Researcher: Which surface does this minibinder cover on its target, a deaminase from Candidatus Micrarchaeota?

Target: MKPIGPYSRYVKKGGFIFISGQLGVDDEGRAVGNIELQTRKAIENLIAVIKEAGGRVEDTVKVTVYLRDMRDFNAMNIVYSEYFKKDPPARTTVGVAELPKGALIEIDAMVKV

Starting binder: EITLDDFEYVFKTEEYKYYYSKKLQAYLAKEVDDDNNEYIYYKFIRDDDGYVISPEKTVVKLN

Co-folded model of the target and the binder:
């Protein structure tokens, strides 16, 4: 997903790649589906940006997950666990009042190079 | 009872195409290179507080 506003999709500095927040939106920018589908799409978008930046998913060191509703935590975790299995990155998960486009989830990451 | 007409395509990954039904509160995954009519059907059951208690996951054949 291309960024909306004055920010980069990623920044490489100091031996790390900083990935901007990814939403589970389709090609038209719509947040479609339940939390499970949106989590899957958001992580797929995140992985695409990691690879675009020249990083590897297994070198991810920190992930931050933003949820519209913390009651979605277990459902998010089910999908998240398909992607981050062995030696998972550090993670913070927080509840937020709103996300862009009415999304249920946003994810950013920090990757070591 | 469930049919493909109840679902709309949402996105694909390298392995699966995903379809969603707001009506059924469910989604399908179809293996991208598979030429059969088998879909993985996902329906998440939530308790009264909104937490997932048991995701249902079955293989179904749809036309």
């Amino acid at each position: 997903m291309k960024p909306i506003g004055p920010y980069s999709r990623y920044v490489k500095k100091g031996g790390f790649i900083f990935i901007s927040g990814q939403l589970g939106v389709d090609d038209e920018g719509r947040a479609v589906g339940n939390i499970e589908l949106q989590t899957r799409k958001a992580i797929e978008n995140l992985i695409a940006v990691i690879k675009e930046a020249g990083g590897r998913v297994e070198d991810t060191v920190k992930v931050t997950v933003y949820l519209r509703d913390m009651r979605d935590f277990n459902a998010m975790n089910i999908v998240y666990s398909e992607y981050f299995k062995k030696d998972p990155p550090a993670r913070t998960t927080v509840g937020v009042a709103e996300l862009p486009k009415g999304a249920l989830i946003e994810i950013d990451a920090m990757v070591k190079v | 009872e469930i049919t493909l007409d109840d679902f709309e395509y949402v996105f694909k990954t390298e392995e699966y195409k995903y379809y969603y039904s707001k009506k059924l509160q469910a989604y399908l995954a179809k293996e991208v290179d598979d030429d059969n009519n088998e879909y993985i059907y996902y329906k998440f059951i939530r308790d009264d507080d909104g937490y997932v208690i048991s995701p249902e996951k079955t293989v179904v054949k749809l036309n």

Modeller: It covers two helical stretches, I35 to E44 and R71 to E82, and the loop from V32 to N34. All structures and outcomes here are computed, with nothing measured. Each step makes substitutions in the parent, the best binder so far.

Researcher: Binder strand residue Y20 rests on target G33, N34 and L37, while loop residue G50 grazes R71. What does Y20K/G50R do?

Modeller: It scores far below the parent, with no reliable placement. Losing the ring or putting arginine near target R71 could be responsible.

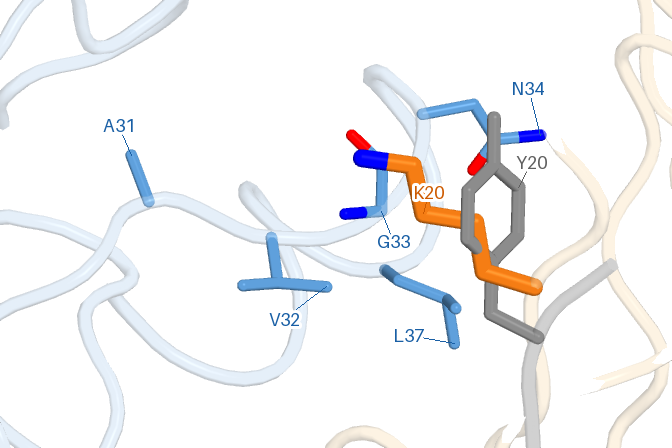
Y20K overlaid on the parent's pose near target G33, N34 and L37, with the old side chain gray, the new orange and target residues blue. Only one of the repeated predictions is pictured each time, with dashes for its possible hydrogen bonds; the discussion ignores those that don't recur across predictions.

Researcher: And Y20M alone?

Modeller: The predicted effect is negative, and the pose uncertain. Methionine is hydrophobic too, so this patch probably prefers a flat ring.

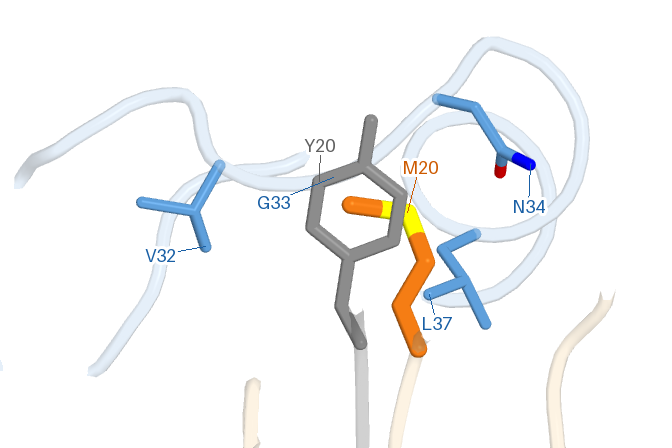
Y20M beside target G33, N34 and L37.

Researcher: On the binder's strands, E8 has no lasting contact and R46 forms a salt bridge with target D72. What about E8P/R46K?

Modeller: Expect a much weaker binder, without a dependable pose. Proline may disrupt the strand, or lysine may pair less well with D72.

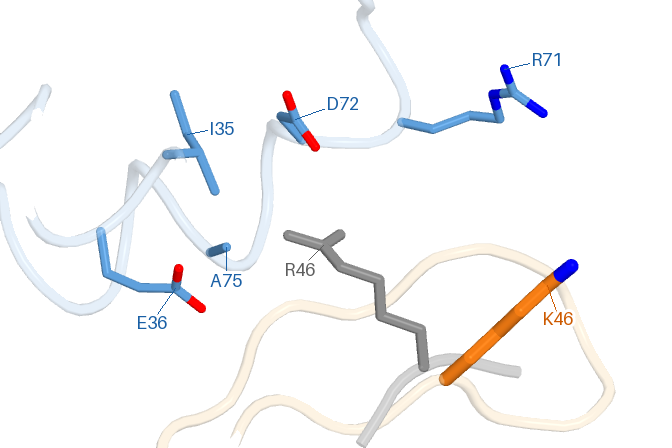
R46K overlaid on the parent's pose near target D72.

Researcher: Y27K replaces a strand tyrosine lying against target E36 and L37.

Modeller: That scores below the parent. Lysine might have paired with E36, but no clear pose emerges to explain the loss.

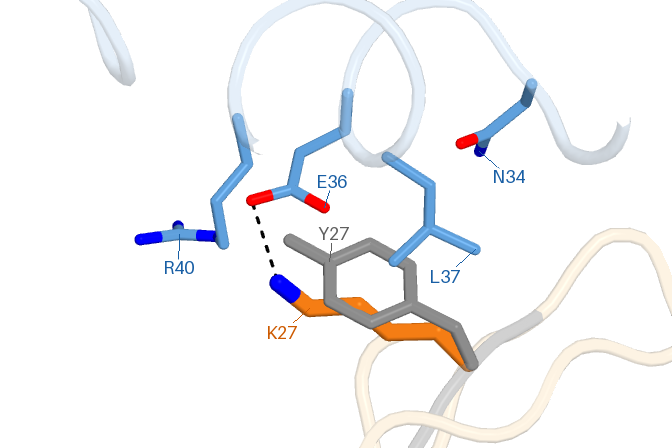
Y27K near target E36 and L37.

Researcher: Neither strand residue Y42 nor loop residue D48 steadily touches the target. How does Y42R/D48K fare?

Modeller: The predicted effect is positive, making this the parent. R42 forms a salt bridge with target E36, while K48 remains without a steady partner. The bridge is the likelier cause, though it isn't isolated.

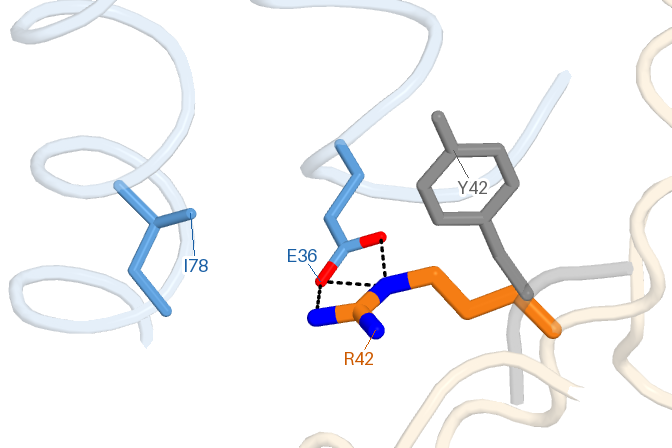
Y42R with target E36 and I78.

Researcher: Binder V10, on the first strand, meets target V32, and loop residue D49 brushes R71. What follows from V10H/D49L?

Modeller: It scores far lower and cannot be placed reliably. Histidine may suit the hydrophobic spot poorly, or the loop may miss its aspartate.

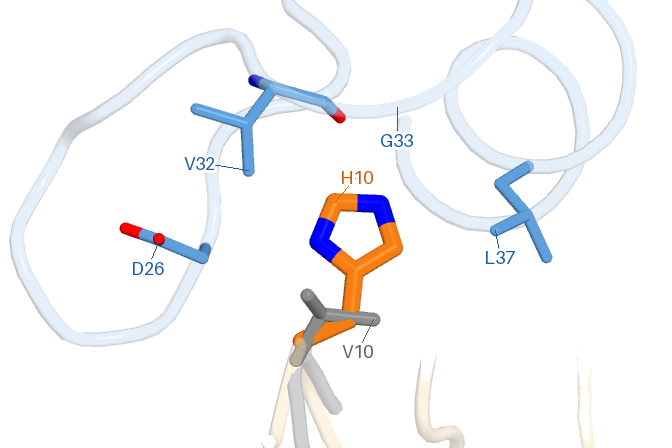
V10H near target V32 and L37.

Researcher: Y18R/D49N changes that aspartate too, plus a strand tyrosine that covers target L37 and hydrogen-bonds to R40.

Modeller: The predicted effect is strongly negative, with the pose unresolved. Arginine could repel target R40, although D49N may contribute.

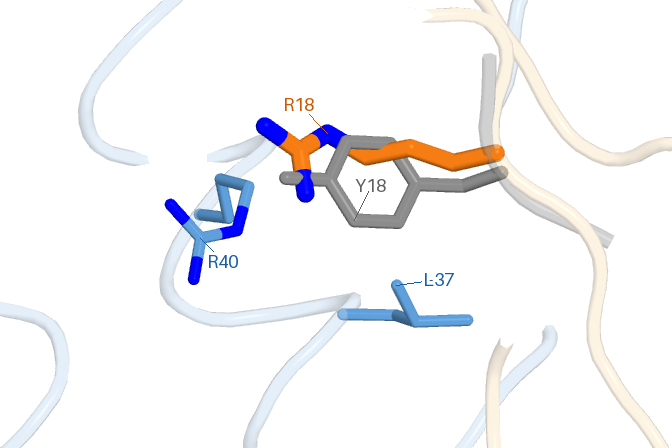
Y18R beside target L37 and R40.

Researcher: Binder Q25 lacks a steady contact, while Y27 on the same strand touches target L37 and now hydrogen-bonds to E36. What about Q25D/Y27S?

Modeller: It is expected to be a much stronger binder and becomes the parent. D25 hydrogen-bonds to target N34, and S27 keeps the E36 bond and L37 contact. Binder F44 reaches I78, and R42 adds a salt bridge to E82 despite nearing positive R40, while T13 leaves R40. Serine may allow a closer fit, but the substitutions share the credit.

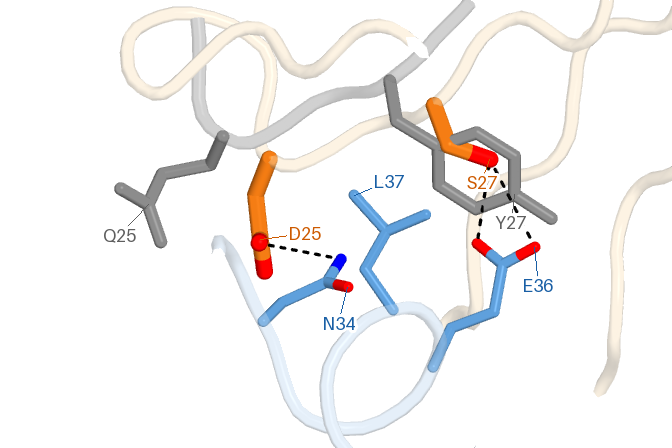
Q25D/Y27S with target N34, E36 and L37.

Researcher: Y51E/P55S alters a loop tyrosine against target R71 and a strand proline against I78.

Modeller: It scores about level, so the parent stays. E51 still lies against R71, and S55 only skims I78. Both positions may be tolerant, or the effects may cancel.

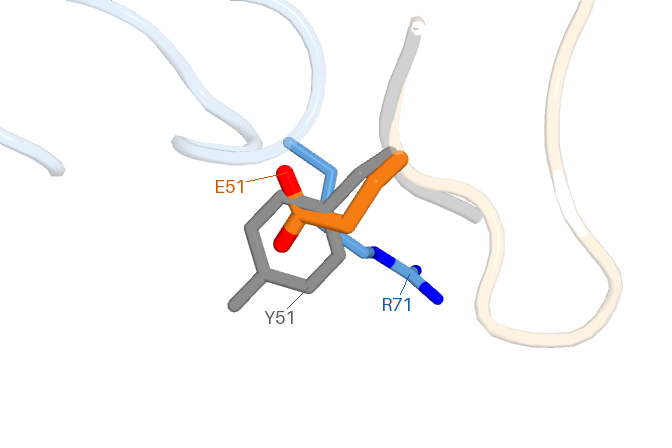
Y51E beside target R71.

Researcher: What if Y18, still on target L37 and R40, changes alone, as Y18K?

Modeller: The variant scores far below the parent and has no trustworthy pose. Both positive replacements fit the idea that a neutral ring sits better beside target R40.

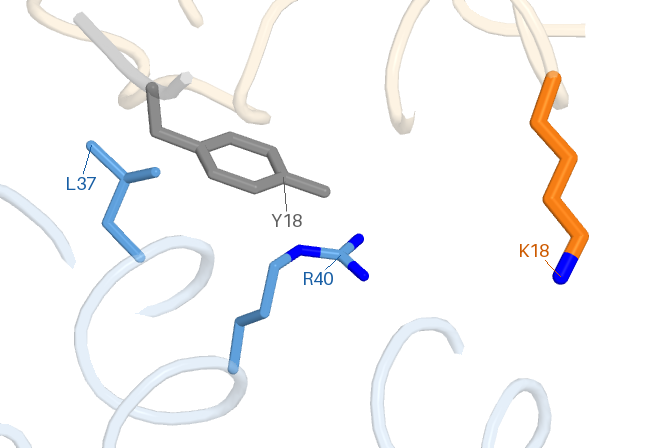
Y18K overlaid on the parent's pose near target L37 and R40.

Researcher: And V10N, at the valine touching target V32?

Modeller: The prediction is a much weaker binder. N10 contacts target L37 instead, and the hydrogen bonds from binder Y18 to R40 and D25 to N34 disappear. A nonpolar residue here may help seat the sheet.

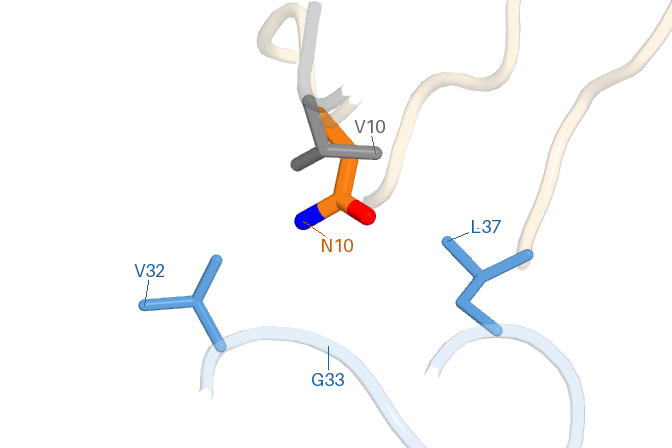
V10N near target V32 and L37.

Researcher: Binder S27 meets target E36 and L37. Loop residue V52 touches N74 and A75, bonding to N74 through backbone. How does S27Y/V52I do?

Modeller: It scores far lower. Y27 keeps the E36 bond, but I52 trades N74 for D72. Binder F44 picks up N34, while D25 loses its N34 bond and R42 its E82 bridge. Extra bulk at either site may shift the binder.

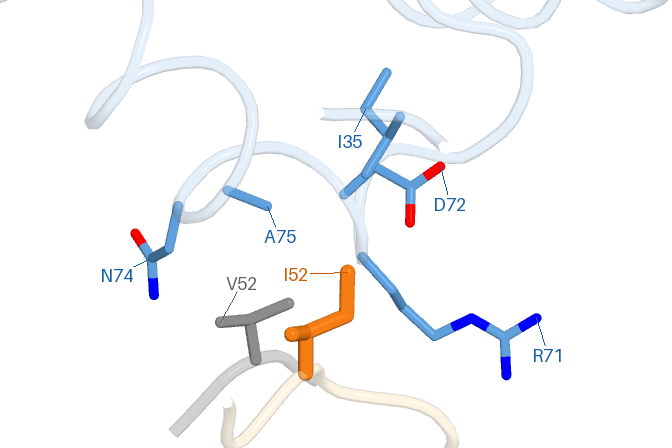
V52I among target D72, N74 and A75.

Researcher: S27L/D49N changes that serine again, along with D49, which now has a backbone hydrogen bond to target R71.

Modeller: The predicted effect is large and negative. N49 retains that bond. L27 touches target E36 and L37 but cannot hydrogen-bond through its side chain, and D25 again loses N34. This suggests D25 works best with a small neighbour at 27, though D49N may matter too.

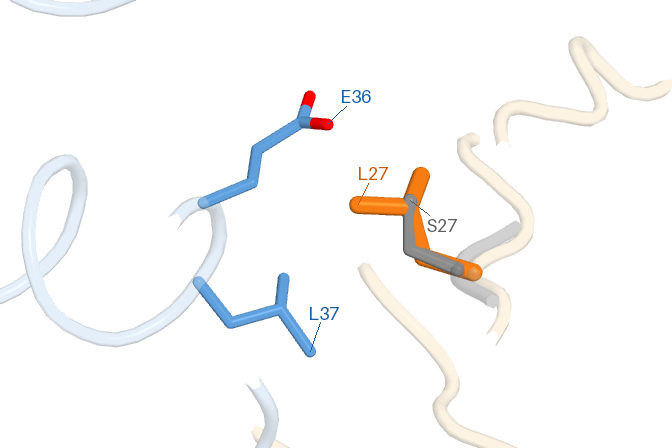
S27L against target E36 and L37.

Researcher: Binder loop residue T13 leans on target E44, and D25 bonds to N34. What happens with T13V/D25M?

Modeller: Predicted binding is much weaker. V13 still touches E44, but M25 finds no stable partner. Binder F11 loses R40, and binder E14 approaches the like-charged E44. The missing N34 bond is one plausible cause.

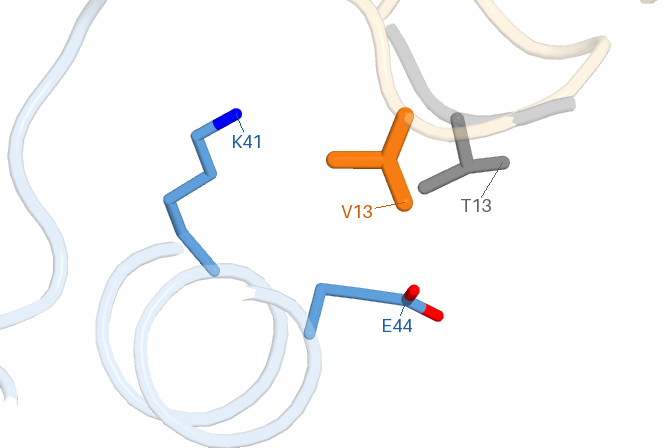
T13V near target K41 and E44.

Researcher: T13H/F44L changes that threonine and the strand phenylalanine spanning target E36, A75 and I78.

Modeller: It scores far below the parent. H13 gains a hydrogen bond to target E44, but L44 touches only N34. Binder Y18 loses its R40 bond, and V52 its packing against N74. Leucine probably cannot span both helices, though histidine may share the blame.

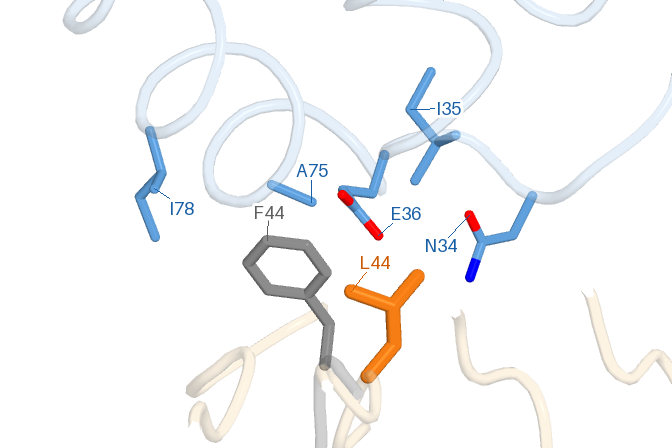
F44L near target N34, E36, A75 and I78.

Researcher: What about P55H, at the proline against target I78?

Modeller: It scores above the parent and is kept. H55 also rests on I78, so the contacts don't explain the gain.

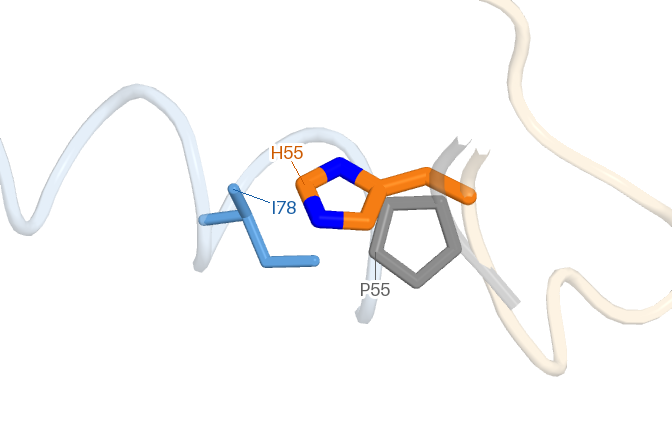
P55H beside target I78.

Researcher: Which design is best overall?

Modeller: That one, carrying Q25D/Y27S/Y42R/D48K/P55H. It is expected to be a much stronger binder than the start, with a confidently predicted interface.

Final binder: EITLDDFEYVFKTEEYKYYYSKKLDASLAKEVDDDNNEYIYRKFIRDKDGYVISHEKTVVKLN

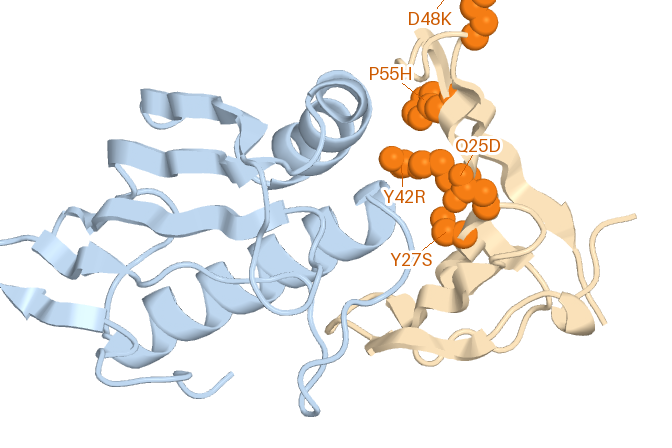
The final complex, target pale blue and binder pale orange, with side chains changed from the start as orange spheres.

Researcher: So what does this target want from a binder?

Modeller: The predictions favor aromatic cover around target L37, from binder Y18 and Y20, alongside the untested F11. They favor D25 bonding to target N34, with a small, polar S27 at E36, and histidine at 55 against I78. Binder R42 pairs with E36 and E82, R46 with D72, and F44 spans the helices, while the loop from 49 to 52 holds R71, N74 and A75. Apart from 18, 20 and 55, these preferences rest largely on paired substitutions.

Keep valine at 10, even though it shows no steady contact in the final complex. Avoid polar residues there, positive charge at 18, loss of the ring at 20, and bulk at 27 once D25 is present.